# Reshaping a nanobody against acylphosphatase

Let's begin with an arginine. It sat at the end of a helix in our target, the acylphosphatase of Secundilactobacillus paracollinoides, offering a nanobody both a long side chain to lean on and polar groups for hydrogen bonds. Every structure and binding effect here was predicted by computer, and none was measured at the bench.

The target sequence: MASQLISVVGRVQGVGFRWSTKRMADELNVTGWVKNERDGTVSVLAQADSETLATFVAGLKRSPSPYAVVDAVHVKPITAPVWHEFNITN

The starting nanobody, numbered sequentially along the chain rather than by an antibody scheme: QVQLVESGGGLVQAGGSLKVSCAASGRTGRLFDMAWFRQAPGKEREFVSGIRFFGKTYYADSVKGRFTISRDNTKNTVSLQMDSLKPEDTAVYYCAAARGYVVDPSAPGSYAYWGQGTQVTVSS

Folding the sequences together gives this model.
Amino acid sequence: MASQLISVVGRVQGVGFRWSTKRMADELNVTGWVKNERDGTVSVLAQADSETLATFVAGLKRSPSPYAVVDAVHVKPITAPVWHEFNITN
Amino acid sequence: QVQLVESGGGLVQAGGSLKVSCAASGRTGRLFDMAWFRQAPGKEREFVSGIRFFGKTYYADSVKGRFTISRDNTKNTVSLQMDSLKPEDTAVYYCAAARGYVVDPSAPGSYAYWGQGTQVTVSS
Repeated sequence: MASQLISVVGRVQGVGFRWSTKRMADELNVTGWVKNERDGTVSVLAQADSETLATFVAGLKRSPSPYAVVDAVHVKPITAPVWHEFNITN
Repeated sequence: QVQLVESGGGLVQAGGSLKVSCAASGRTGRLFDMAWFRQAPGKEREFVSGIRFFGKTYYADSVKGRFTISRDNTKNTVSLQMDSLKPEDTAVYYCAAARGYVVDPSAPGSYAYWGQGTQVTVSS
């Protein structure tokens, strides 16, 4: 069980990215949250085993939304409270 | 863009096996989901099998246990191993691909890219 804070840079807001990310997370059993940031990025807290997190990050790089353009994905290990589901935070 | 080319179709006796393959070329690094559909004369195109970039697989009930989908992301290929073939499996088999996460793998409208198809004929 690990926690990662992920920043997704690109044309990633207003393009269904958070919803598609939640669907992928739920299928992979990743918990945490996804939200839009004021600077145009999308932030993700992701919690799962390390192999699942690597798969989830690979999915973000490919973009779960066909309408998004992902330019970069930055990953930082963190300590965070345990989440039991994956939520979209508005 | 992305081009999909199917191969490996042919004529096979009932109970036999056949493997069809699909090679993707072009901007393939964003392909999320790939799938096989099939269409028999006079019928609608139907879902056969799908596979996500991370290896999770989906099958129509009519082919479960007989067909196996596999994917090689390094070679950008998807294959369908078809065992215990029946005359009702006779169809043109189409490779399909999507850039995004496909919520309903069985919905053909979810896939942006399609191949020309390969004919599979199963004789009695």

That arginine was the target's Arg62. The site also included a helical stretch bearing Arg23, Met24, Glu27 and Leu28, and a loop around Pro64. The nanobody met this surface with all three binding loops, CDR1, CDR2 and CDR3. Each mutant was made from the best design so far, which we'll call the baseline, and compared with it.

## G29Y+Y101E

The binder's Gly29, in CDR1, made a backbone hydrogen bond to target Arg62. Tyr101, in CDR3, lay against the target's Arg23, Met24, Glu27 and Pro64, hydrogen-bonding to Glu27 and, backbone to backbone, to Pro64.

This mutant scored far below the starting design and was dropped. It could not be placed reliably on the target. Plausibly, a glutamate at 101 both sacrificed packing and repelled target Glu27, though the substitutions were not tested separately.

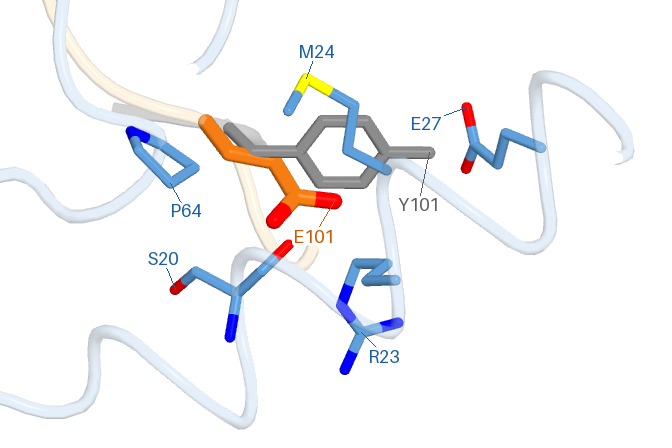
Y101E near target Arg23, Met24, Glu27 and Pro64, with the old side chain gray, the new one orange and target residues blue. Each close-up shows one of several predicted models, with close polar atoms joined by dashes; a bond that most other predictions lack is treated as absent in the text.

## Y58R+Y101F

Both binder tyrosines, Tyr58 in CDR2 and Tyr101, hydrogen-bonded to target Glu27, and Tyr101 also spanned the target's helix and loop.

The pair was predicted to improve binding and became the baseline. Binder Arg58 found no lasting partner, while Phe101 kept the tyrosine's packing and its backbone bond to target Pro64. So the two hydrogen bonds to Glu27 appeared dispensable. Perhaps position 101 suited a purely nonpolar side chain, but either substitution could have brought the gain.

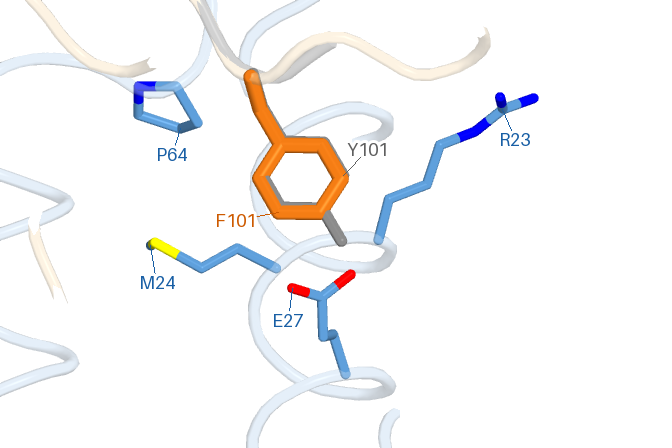
Y101F beside target Arg23, Met24, Glu27 and Pro64.

## R30S+F32Y

In this baseline, CDR1's Arg30 rested on target Arg62 and hydrogen-bonded to the backbone of Arg62 and Ala68. Binder Phe32 nestled among the target's Met24, Gly59, Arg62, Ser63 and Pro64.

By the model, the mutant was much less likely to bind. Ser30 only grazed Arg62, whereas Tyr32 kept the same neighbors. Serine was probably too short to reach the target backbone, and the added hydroxyl at 32 may have been costly to bury.

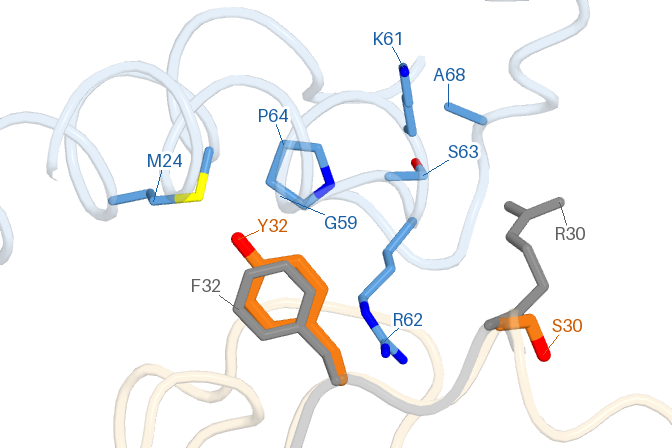
R30S+F32Y with target Met24, Gly59, Arg62, Pro64 and Ala68.

## R30Y+F53D

Here Arg30, with its bonds to the target backbone, changed alongside CDR2's Phe53, which covered the target's Ala58, Gly59 and Arg62.

The combination was predicted to be strongly deleterious, and no dependable pose emerged. We can only reason from the baseline: alanine and glycine left a shallow helical surface, suited to a flat ring and offering little to a charged aspartate. Tyrosine also lacked arginine's array of hydrogen-bond donors.

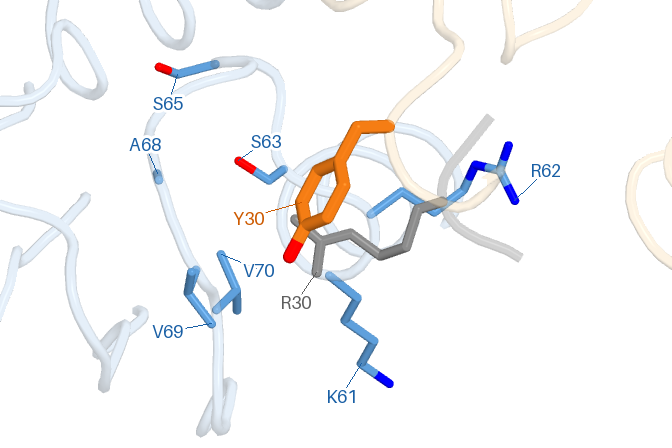
R30Y near target Arg62, Ser63, Ser65 and Ala68.

## F53W+F54Q

These neighboring binder rings touched different patches, Phe53 the target's Ala58, Gly59 and Arg62, and Phe54 its Leu28 and Thr55.

Replacing them was expected to hurt badly. Trp53 reached target Thr55 but no longer met Ala58, and Gln54 kept Thr55 while losing Leu28. The bulkier ring may have fitted poorly, and a polar amide was probably a weak partner for leucine.

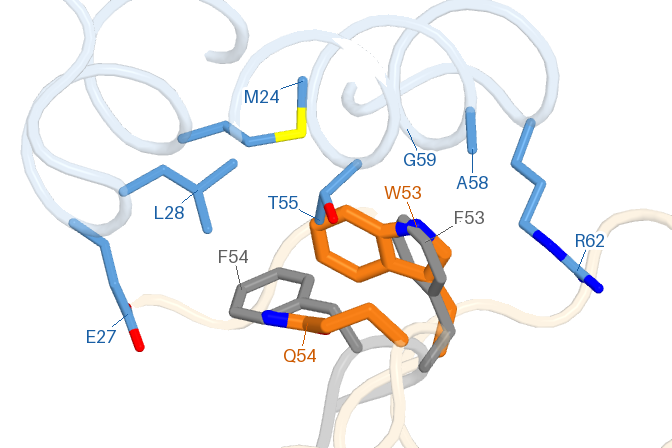
F53W+F54Q against target Leu28, Thr55, Ala58, Gly59 and Arg62.

## R30V+F54A

The binder's Arg30 held the target backbone at Arg62 and Ala68, while its Phe54 bridged target Leu28 and Thr55.

This mutant scored far below the baseline. Val30 made no consistent contact, and Ala54 reached only Leu28. Binder Gly29 also lost its bond to target Arg62, and binder Val103 its contact with target Arg23. Both replacements seemed too short to do their predecessors' jobs.

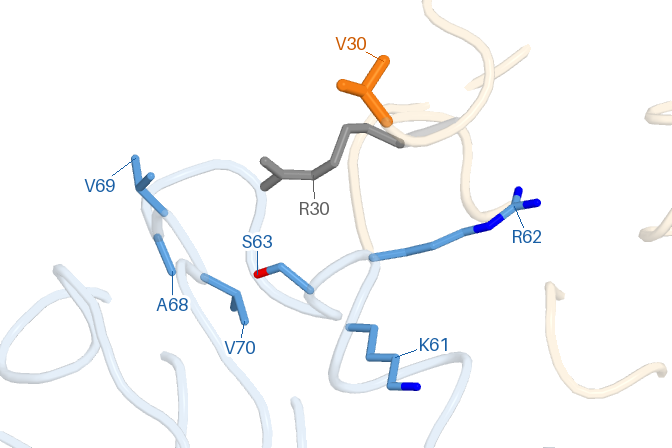
R30V near target Arg62, Ser63 and Ala68.

## G29Y+F101M

Binder Gly29 bonded through its backbone to target Arg62. Phe101 pressed against the target's Arg23, Met24, Glu27 and Pro64, sharing a backbone hydrogen bond with that proline.

The substitutions were predicted to be beneficial, and both joined Y58R in the new baseline. Tyr29 merely brushed Arg62. Met101 packed against Arg23, Met24 and Glu27 and kept the Pro64 bond, and the backbones of binder Met101 and Val102 now hydrogen-bonded to target Arg23.

There were trade-offs: binder Phe32 lost its packing with Arg62, binder Val103 eased off Arg23, and binder Arg52 ended up near Arg23's like charge. Flexible methionine may have let CDR3 settle into the new bonds, although a contribution from Tyr29 could not be excluded.

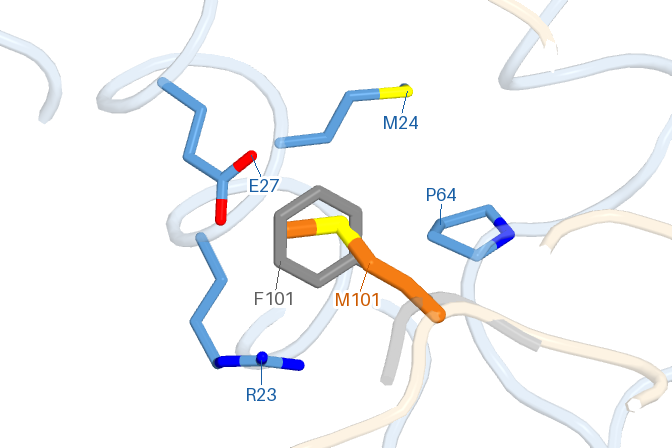
F101M among target Arg23, Met24, Glu27 and Pro64.

## F32L+F54Y

Binder Phe32 now touched the target's Met24, Gly59, Ser63 and Pro64, and Phe54 still lay on target Leu28 and Thr55.

This pair was predicted to impair binding severely. Leu32 touched only target Arg62 and Ser63. Tyr54 added target Met24 and a hydrogen bond to Glu27, while binder Met101 lost its Glu27 packing. The new bond apparently could not offset the missing ring at 32, or itself disturbed the fit.

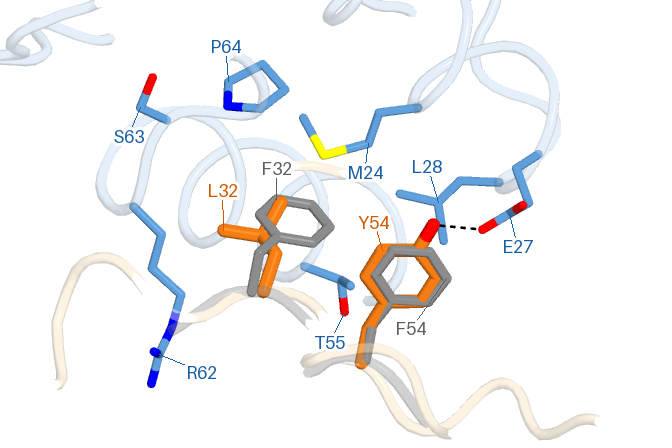
F32L+F54Y with target Met24, Glu27, Leu28, Thr55, Arg62 and Ser63.

## R30H+G100W

In this baseline, binder Arg30 bonded to the target backbone at Arg62, Ser65 and Ala68. Gly100, in CDR3, skimmed the target loop from Ser63 to Pro66.

The mutant was less likely to bind, by the model. Trp100 packed against Pro66 and binder Phe32 regained Arg62, but His30 hardly reached the target. The extra packing probably failed to repay the lost hydrogen bonds.

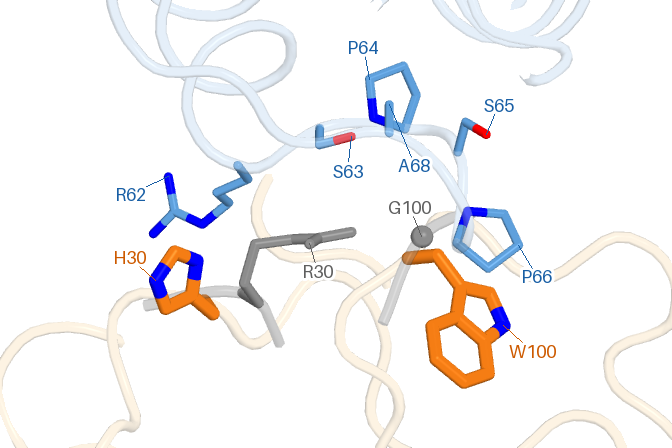
R30H+G100W along target Arg62, Ser65, Pro66 and Ala68.

## F32G+M101L

Binder Phe32 sat between the target's Met24, Gly59 and the Pro64 loop. Met101 lay along target Arg23, Met24 and Glu27, with backbone bonds to Arg23 and Pro64.

The result scored far below the baseline. Gly32 had no stable contact, and Leu101 kept the Pro64 bond but lost the Arg23 bond and Glu27 packing. Binder Phe53 and Phe54 both picked up Met24, with Phe53 leaving target Ala58 and Arg62. That suggested a rearrangement around the space the ring had vacated, though branched leucine may have added to the cost.

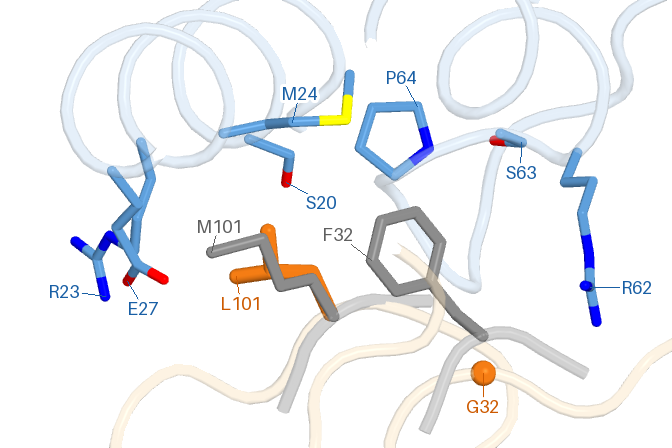
F32G+M101L beside target Arg23, Met24, Glu27, Ser63 and Pro64.

## F53A+G100F

The binder's Phe53 covered target Ala58, Gly59 and Arg62, while its Gly100 made only glancing contact with the target loop.

Together, these substitutions were expected to hurt greatly. Ala53 scarcely touched Arg62. Phe100 gained target Ser65 and Pro66, but binder Phe32 lost target Met24, and Met101 lost target Glu27. A ring added beside the loop seemed no substitute for one taken off the helix.

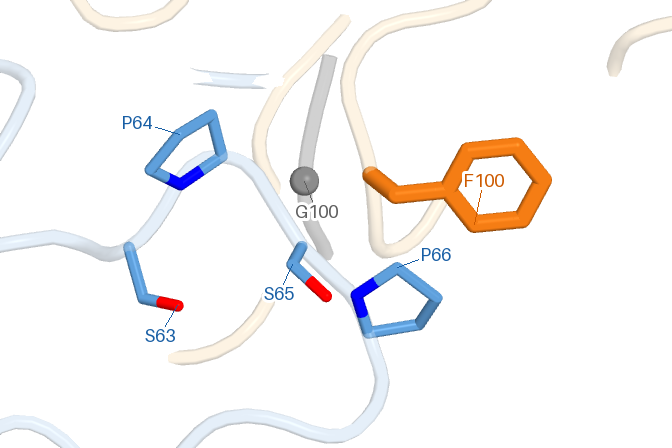
G100F next to target Ser63, Pro64, Ser65 and Pro66.

## R52N+F53I

CDR2's Arg52 packed against target Glu27 and formed a salt bridge with it, while lying close to target Arg23. Next door, Phe53 rested on the target helix from Ala58 to Arg62.

The model made this mutant far less likely to bind and gave no trustworthy pose, so contacts could not explain the result. Any relief of repulsion from Arg23 was presumably outweighed by losing the salt bridge, the ring, or both.

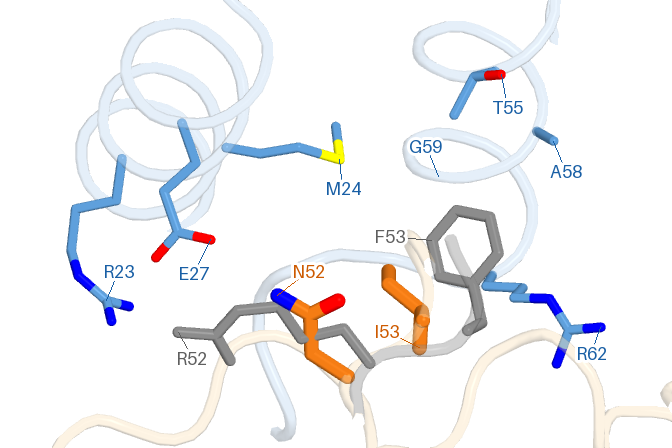
R52N+F53I laid onto the earlier design's pose, near target Arg23, Glu27, Ala58, Gly59 and Arg62.

## L31V+G100D

Leu31, in CDR1, hydrogen-bonded through its backbone to target Arg62, and binder Gly100 sat lightly against the target loop.

The pair was predicted to be deleterious. Val31 lost steady contact, and Asp100 met target Pro66. Binder Phe32 exchanged the target's Met24, Gly59 and Ser63 for Ser65 and Pro66. Because valine has the same backbone groups as leucine, the lost bond suggested a shifted pose, which either substitution might have caused.

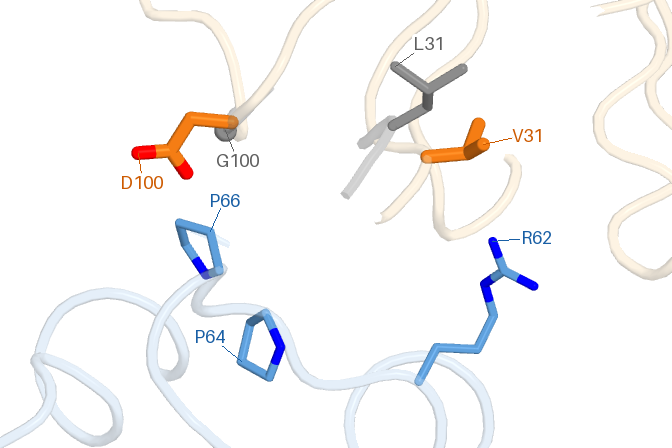
L31V+G100D near target Arg62, Pro64 and Pro66, with the old binder laid onto the new pose.

## F53I+V103I

Binder Phe53 lay across the target's Ala58, Gly59 and Arg62, whereas CDR3's Val103 only just reached target Arg23.

Binding was predicted to be greatly impaired. Ile53 kept Arg62 alone, Ile103 found target Trp19, and binder Met101 lost its bond to Arg23. Being hydrophobic was probably not enough at 53, since a branched side chain could not cover the helix as a ring did. The disturbance in CDR3 may also have mattered.

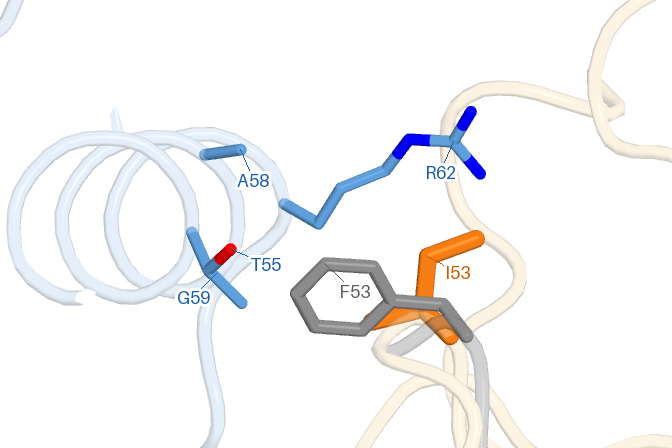
F53I against target Thr55, Ala58, Gly59 and Arg62.

## F54Y+V103N

The binder's Phe54 leaned on target Leu28 and Thr55, and its Val103 grazed target Arg23.

This mutant scored far below the baseline, even though Tyr54 hydrogen-bonded to target Glu27 and Asn103 to Arg23. Tyr54 traded Thr55 for target Met24. Meanwhile CDR1 gained contacts around the target loop, but Phe32 lost target Met24 and Gly59, and Leu31 lost its bond to target Arg62. As in the earlier Tyr54 mutant, new polar bonds seemed to come at the expense of existing packing.

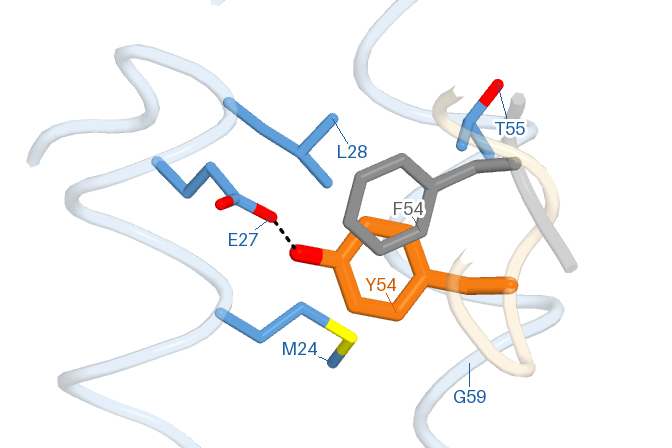
F54Y among target Met24, Glu27, Leu28, Thr55 and Gly59.

## R30S+M101F

Binder Arg30 bonded to the target backbone at Arg62, Ser65 and Ala68, and Met101 lay on the target helix with backbone bonds to Arg23 and Pro64.

The combination was predicted to be highly deleterious. Ser30 had no lasting contact. Phe101 packed as it had before, but neither it nor binder Val102 bonded to Arg23, and binder Arg52 lost its packing with target Glu27. Since phenylalanine had served in an earlier baseline, losing Arg30 was the likelier main cause.

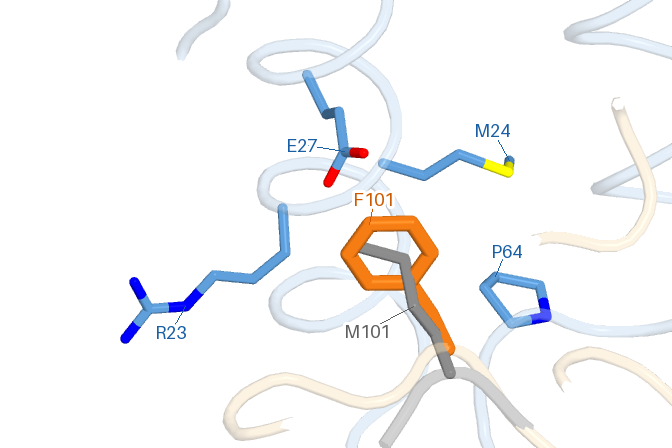
M101F beside target Arg23, Met24, Glu27 and Pro64.

## G29Y+Y58R+Y101M

The best design overall carried these three substitutions and, by the model, was far more likely to bind than the starting nanobody. Its interface was predicted with confidence.

Its sequence: QVQLVESGGGLVQAGGSLKVSCAASGRTYRLFDMAWFRQAPGKEREFVSGIRFFGKTRYADSVKGRFTISRDNTKNTVSLQMDSLKPEDTAVYYCAAARGMVVDPSAPGSYAYWGQGTQVTVSS

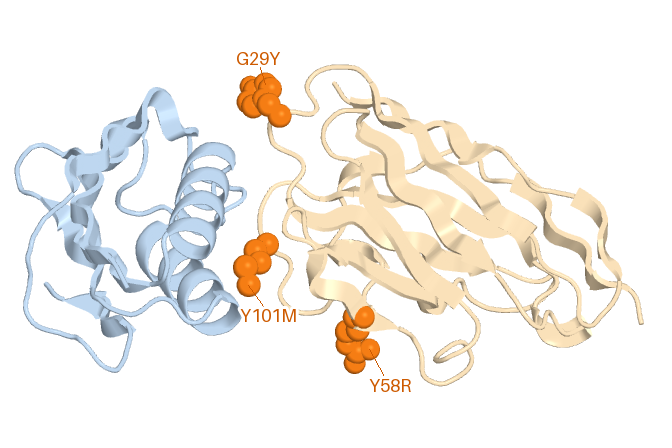
The whole final complex, with the target pale blue, the binder pale orange and the side chains that differ from the start as orange spheres.

So what did this target want? The predictions favored a long hydrogen-bond donor, arginine, at binder position 30, reaching the target backbone at Arg62, Ser65 and Ala68. They favored phenylalanines at 32, 53 and 54, covering the target's Met24, Leu28, Thr55, Ala58, Gly59 and Pro64. At 101 they favored a nonpolar side chain, with methionine in the best design, where the CDR3 backbone bonded to target Arg23 and Pro64. Binder Arg52 and Lys56 supplied salt bridges to target Glu27, although Lys56 was never varied.

The predictions went against mutants that replaced Arg30 or any of those three rings, put an acid at 53 or 101, or gave Gly100 a bulky or acidic side chain. Because substitutions came in pairs, these preferences remained inferences. Across them, the model favored keeping close aromatic packing and backbone hydrogen bonds over trading them for new side-chain contacts.